Reading the interface between a nanobody and an ASCH domain protein

The target is an ASCH domain-containing protein from Streptomyces, possibly just one domain of it.

Target sequence: MWPRVNGMRALELGTIGEMRERLNALVLAGRKTATTGLLAEYVEETEGLEFEGERLALLGNDGDCVATIEITGVELTSFGGVTWEHATAEGEGDRSLDEWRTGHRRFWEDIGTPVDEDTPLVCLRFRLSSPCAGT

Starting nanobody (VHH) sequence: QLQLVESGGGLVQAGGSLRLSCTASGFSKQMGWFRQGPGKEREFVASIFWDFGITYYADSVKGRFTISRDNAKNTLYLQMNSLKSEDTAVYYCAASERYSFSEEILFAYWGKGTRVTVSS

The two are predicted to dock like this:
């Protein structure tokens, strides 16, 4: 079961440190409206995959909520099946689908969870929602 | 309301095979099979993400059971091979409007079950 913040599941982008700060800034600027996870990571989650309308706490490096996001779409696809529409919605500056795949294959390899063309992914779409405090 | 109707249960000798079927009255995101043996709690057997065909199995049945679907007939199957006495149970078809793997509480719709008895 994943951590909860104020009754919401947490969203932790990238690895802790500079990458998380950069990715969170893209979300806060409205440029990142999608993220991608490995389906295998959900086996331990008792509430299943995210769902449309679910609110998540976007976490900073210190584990504090920096924003609330709302899920607007959930799609399952293979690594080889990711669309350019999804890759561009991630807002990370990739200039082609090949660039997106190269970067993400390298990322998952570096964290010890290598992927191939058939690896199942969870593609989430979302938007910024209310602030974490004083909502 | 989603309606689920199981069939195909029966008496079979150990080492034998059975195929269970479950006809659904409508769409769901995920379907699966659960079972309850004598004196036991209901346990997960297998599930399938309907639109994508991604399957997941309990360790106790992996390699012996195969879950599959027929989209045109809105029908879920469980092919059970190499049956053991431990597989004796009431088998339930279940469905969810959310994506999950094995978590029973997320399955909102249930059939009445079909009995499988494996004799030695």

The target's site includes helical Leu39, Tyr42 and Val43, a loop from Glu45 to Phe51, and strand residues Arg9, Val74 to Ser78 and Pro120. Numbering is sequential along each chain and follows no antibody scheme. All structures and binding effects here are computed estimates that experiments would have to confirm. Each trial is compared with the working design, the best so far, which is initially the starting nanobody.

1. What do F49I and T55S do together? Prediction: Binding is predicted to stay about the same. The binder's Ile49 lies against target Leu39 and Leu76, as Phe49 does, and position 55 has no lasting contact before or after. Other contacts rearrange, with gains and losses, and neither mutation is kept.

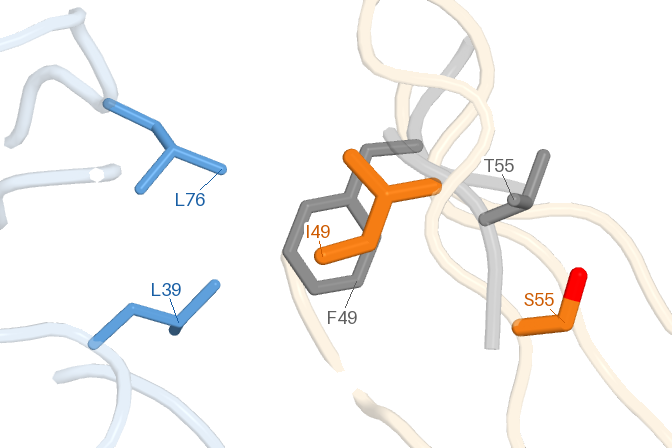
F49I and T55S with target Leu39 and Leu76, showing old side chains in gray, new ones in orange and target residues in blue. Throughout, dashed lines are the polar contacts of just the one model drawn; the text counts only contacts that most of the models share.

2. How does the nanobody fare with Y99T and F101I? Prediction: It is predicted to bind worse. The binder's Tyr99 forms a backbone-to-backbone hydrogen bond with target Leu49 and rests against Leu49 and Leu76, while its Phe101 covers target Leu39, Tyr42 and Val43. Smaller side chains may fill these surfaces poorly, but the variant cannot be placed reliably. It is set aside.

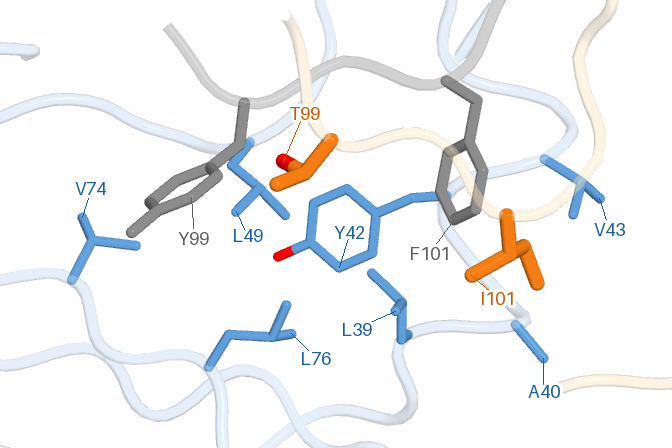
Y99T and F101I with target Leu39, Tyr42, Val43, Leu49 and Leu76.

3. What follows from Y56F with F101K? Prediction: The pair is predicted to impair binding and is dropped. The binder's Tyr56 only grazes target Val43, whereas its Phe101 sits on the hydrophobic helical patch. A charged lysine plausibly suits that patch badly, though the variant's position is uncertain and either mutation could contribute.

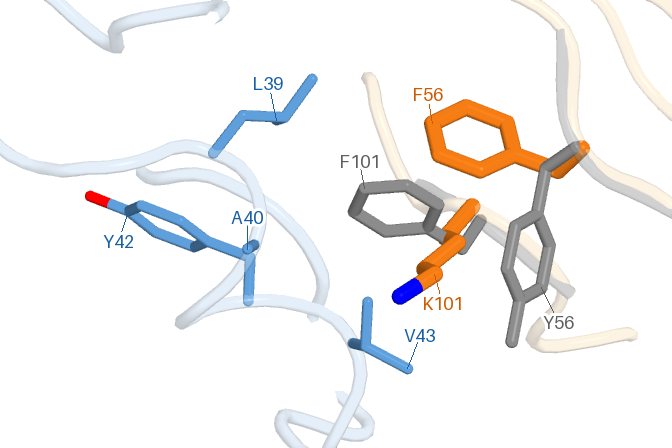
Y56F and F101K overlaid on the working design's pose, with target Leu39, Tyr42 and Val43.

4. What happens when F101I is paired with L106N? Prediction: Little change in binding is expected, and the working design stands. The binder's Ile101 meets target Gly48 instead of the helix, and its Asn106 only brushes target Glu47, which the leucine lay against. New contacts may compensate: binder Phe49 reaches target Leu49, and binder Glu103 hydrogen-bonds to target Thr46 and touches Glu47. Isoleucine can thus be tolerated at 101, which casts suspicion on Y99T in trial 2.

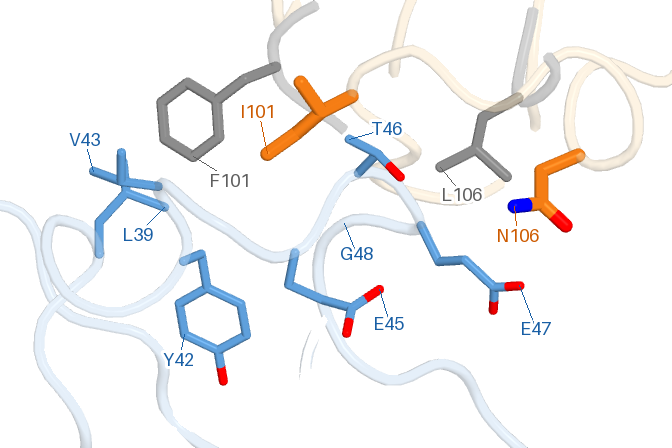
F101I and L106N with target Leu39, Tyr42, Val43, Glu47 and Gly48.

5. What does F49L do alone? Prediction: It is predicted to impair binding, so the binder keeps Phe49. That ring lies against target Leu39 and Leu76, while the leucine variant has no dependable placement. Since isoleucine is tolerated in trial 1, alongside T55S, shape seems to matter here beyond simply being hydrophobic.

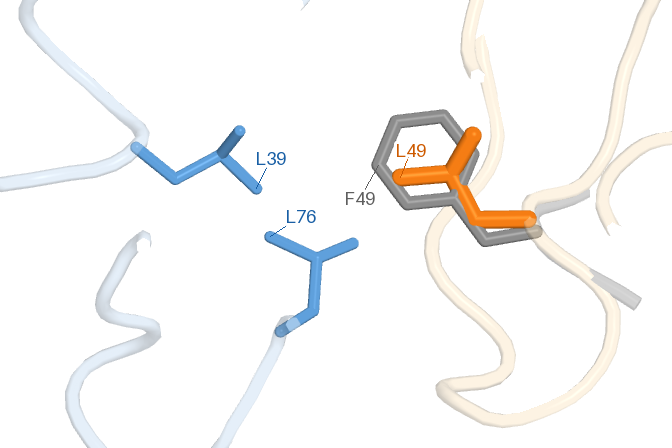
F49L with target Leu39 and Leu76.

6. How do I54F and F101W affect binding? Prediction: The variant is predicted to bind worse and is not kept. The binder's Ile54 contacts target Leu39 and Pro120, and its Phe101 also meets Leu39. Enlarging both could crowd that shared surface, although there is no trustworthy arrangement of the variant to confirm this.

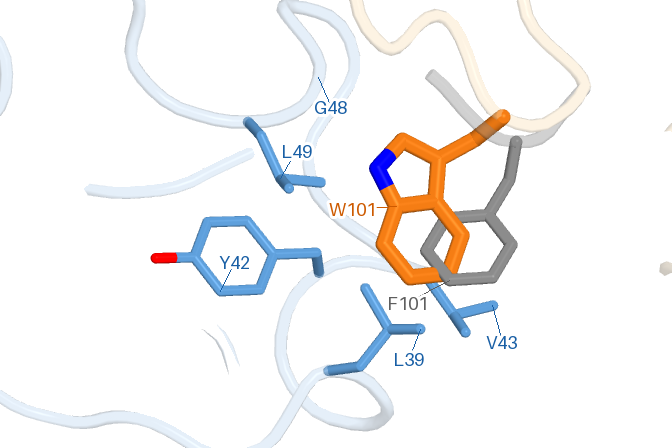
F101W overlaid on the working design's pose, with target Leu39, Tyr42, Val43, Gly48 and Leu49.

7. What is the effect of F52Y with F101E? Prediction: Together they are predicted to impair binding, and both are discarded. The binder's Phe52 touches target Leu76, and tyrosine preserves its ring, whereas glutamate at 101 replaces the ring on the target's helix with a charge. That charge, near an acidic target loop, is the likelier problem, but the new contacts are unresolved.

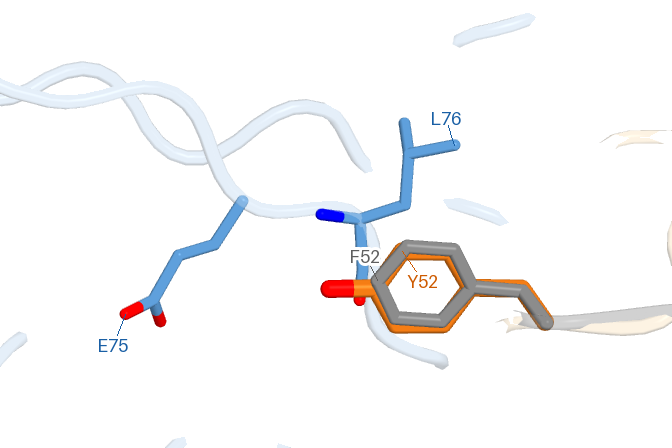
F52Y overlaid on the working design's pose, with target Glu75 and Leu76.

8. What if F52Y comes with I54Y? Prediction: This variant is predicted to bind better and becomes the working design. The binder's Tyr52 retains the contact with target Leu76, adds a hydrogen bond to its backbone and reaches Glu75. Binder Tyr54 keeps target Leu39 and Pro120 and adds Leu76. Tyrosine can both cover hydrophobic side chains and bond to exposed backbone, which may suit this strand, though neither mutation can be credited separately.

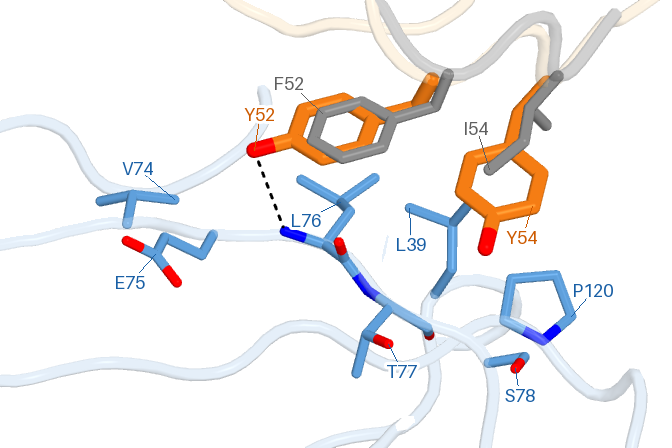
F52Y and I54Y with target Leu39, Glu75, Leu76 and Pro120.

9. What does Q30T do? Prediction: It is predicted to improve binding and joins the working design. Neither glutamine nor threonine at binder position 30 touches the target consistently, so the contacts do not explain the gain.

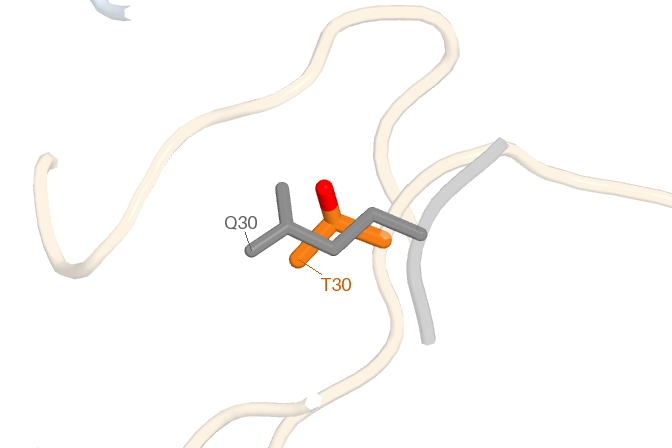
Q30T, with no target residue near enough to draw.

10. How does the design respond to S100T and E103H? Prediction: It is predicted to bind about as well as before, and neither mutation is retained. Binder position 100 skims target Gly48 either way. The binder's His103 keeps the glutamate's contact with target Thr46, and also touches Glu45 and hydrogen-bonds to its backbone. Extra contacts need not bring a net gain.

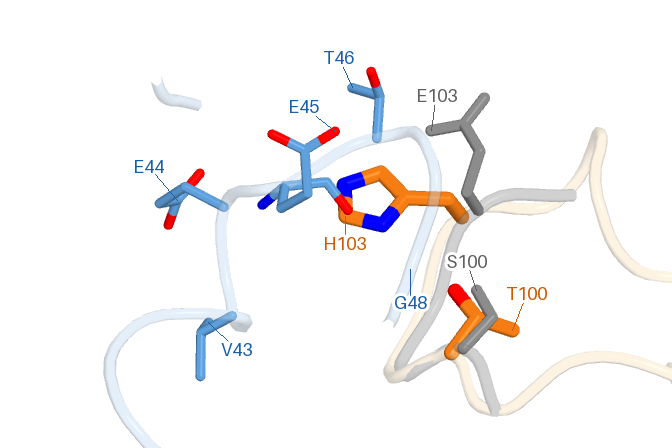
S100T and E103H with target Glu45, Thr46 and Gly48.

11. What comes of R98I with F101L? Prediction: The variant is predicted to bind far worse and is rejected. The binder's Arg98 hydrogen-bonds to the backbone of target Glu47 and lies against Phe51. An isoleucine side chain cannot make that bond, and leucine at 101 removes the ring facing the target's helix. Either loss could matter, and no reliable bound arrangement emerges.

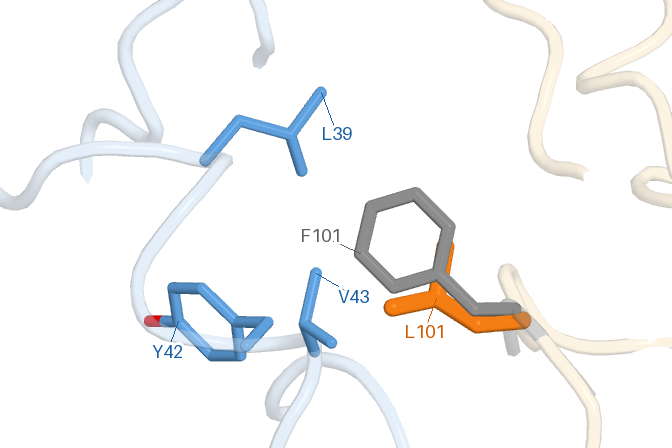
F101L overlaid on the working design's pose, with target Leu39, Tyr42 and Val43.

12. What do Y99V and L106R do together? Prediction: They are predicted to impair binding greatly, so the working design stays. Valine shrinks the binder side chain resting on target Leu49, and arginine replaces the leucine beside target Glu47. Any attraction between those opposite charges appears insufficient, although the variant's contacts cannot be determined.

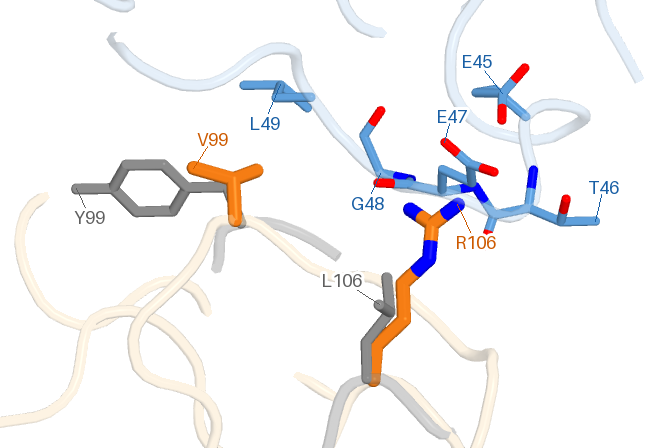
Y99V and L106R overlaid on the working design's pose, with target Glu45 to Leu49.

13. What does R98W do alone? Prediction: The nanobody is predicted to bind far worse, with no clear placement, and Arg98 stays. Tryptophan removes a positive charge close to target Arg9, but also gives up the arginine's hydrogen bond to the backbone of target Glu47. That bond and the arginine's fit against target Phe51 probably outweigh the repulsion.

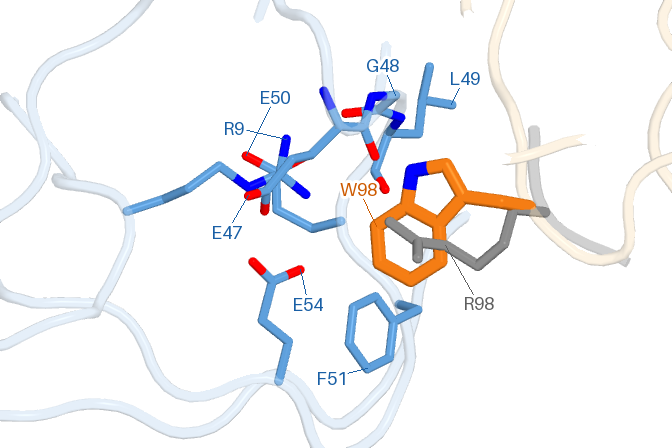
R98W overlaid on the working design's pose, with target Arg9, Glu47 and Phe51.

14. How do Y99F and L106D fare? Prediction: The pair is predicted to impair binding severely and is left behind. Phenylalanine at binder position 99 could in principle keep both the ring contact and the backbone bond with target Leu49, while aspartate at 106 may repel target Glu47. With the variant's placement uncertain, a role for the lost hydroxyl cannot be excluded.

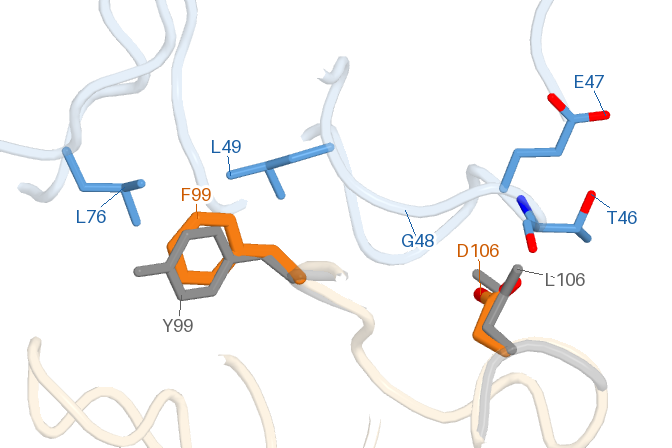
Y99F and L106D overlaid on the working design's pose, with target Glu47, Leu49 and Leu76.

15. What happens with F49L and Y52F? Prediction: This variant is predicted to bind worse and is not adopted. Binder position 49 loses target Leu39 and Leu49 and scarcely reaches Leu76. The binder's Phe52 touches target Leu76 and Thr77 but lacks the tyrosine's hydrogen bond, and the nanobody shifts, altering other contacts. Because F49L is unfavorable alone in trial 5, the cost of Y52F is unclear.

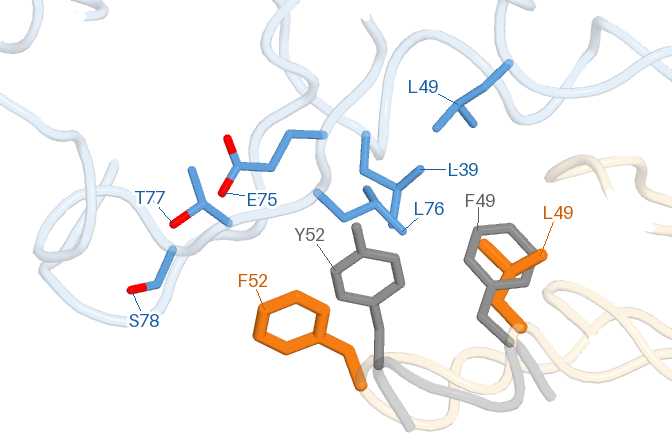
F49L and Y52F with target Leu39, Leu49, Leu76 and Thr77.

16. What is the effect of E103Q with I105S? Prediction: These mutations are predicted to improve binding, and both are carried forward. The binder's Gln103 touches target Thr46 just as the glutamate does, and position 105 has no persistent contact in either form. Removing a negative charge near target Glu45 and Glu47 may help, but the contacts show no cause and the two effects are not separated.

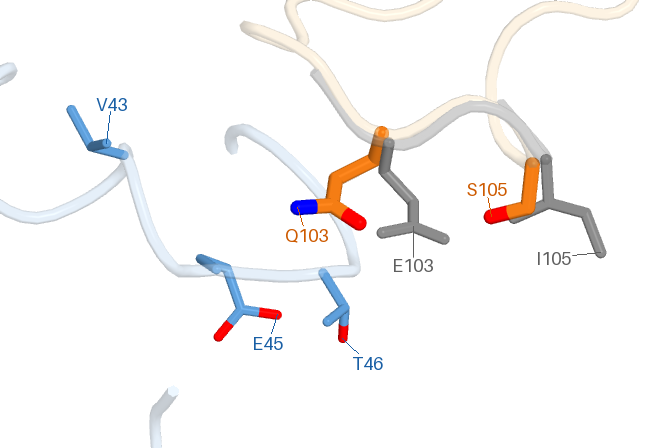
E103Q and I105S with target Val43, Glu45 and Thr46.

The best design overall carries Q30T, F52Y, I54Y, E103Q and I105S. It is predicted to bind far better than the start, with moderate confidence in the modelled interface.

Final sequence: QLQLVESGGGLVQAGGSLRLSCTASGFSKTMGWFRQGPGKEREFVASIFWDYGYTYYADSVKGRFTISRDNAKNTLYLQMNSLKSEDTAVYYCAASERYSFSQESLFAYWGKGTRVTVSS

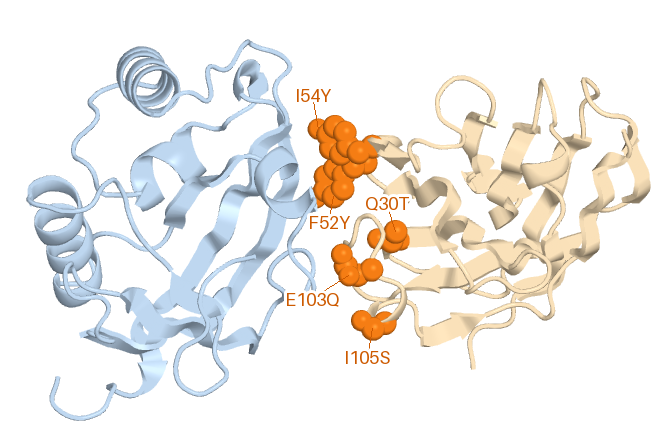
The final complex, with the target pale blue, the binder pale orange and side chains that differ from the start as orange spheres.

For the hydrophobic surface around target Leu39, Leu49, Leu76 and Pro120, the predictions favor aromatic binder residues: Phe49, Tyr54 and Tyr52, which also hydrogen-bonds to the target's backbone. Along the target's loop they favor binder Arg98 and Tyr99, each combining close packing with a hydrogen bond to the backbone, together with uncharged Gln103 and Leu106. Binder Phe101 and Tyr56 cover the helix, while Thr30 and Ser105 belong to the favored sequence without steady contacts.

The predictions argue most directly against leucine at binder position 49 and tryptophan at 98. Less certainly, because the mutations come in pairs, they disfavor replacing Tyr99, putting a charge at 101 or 106, and enlarging 101 to tryptophan.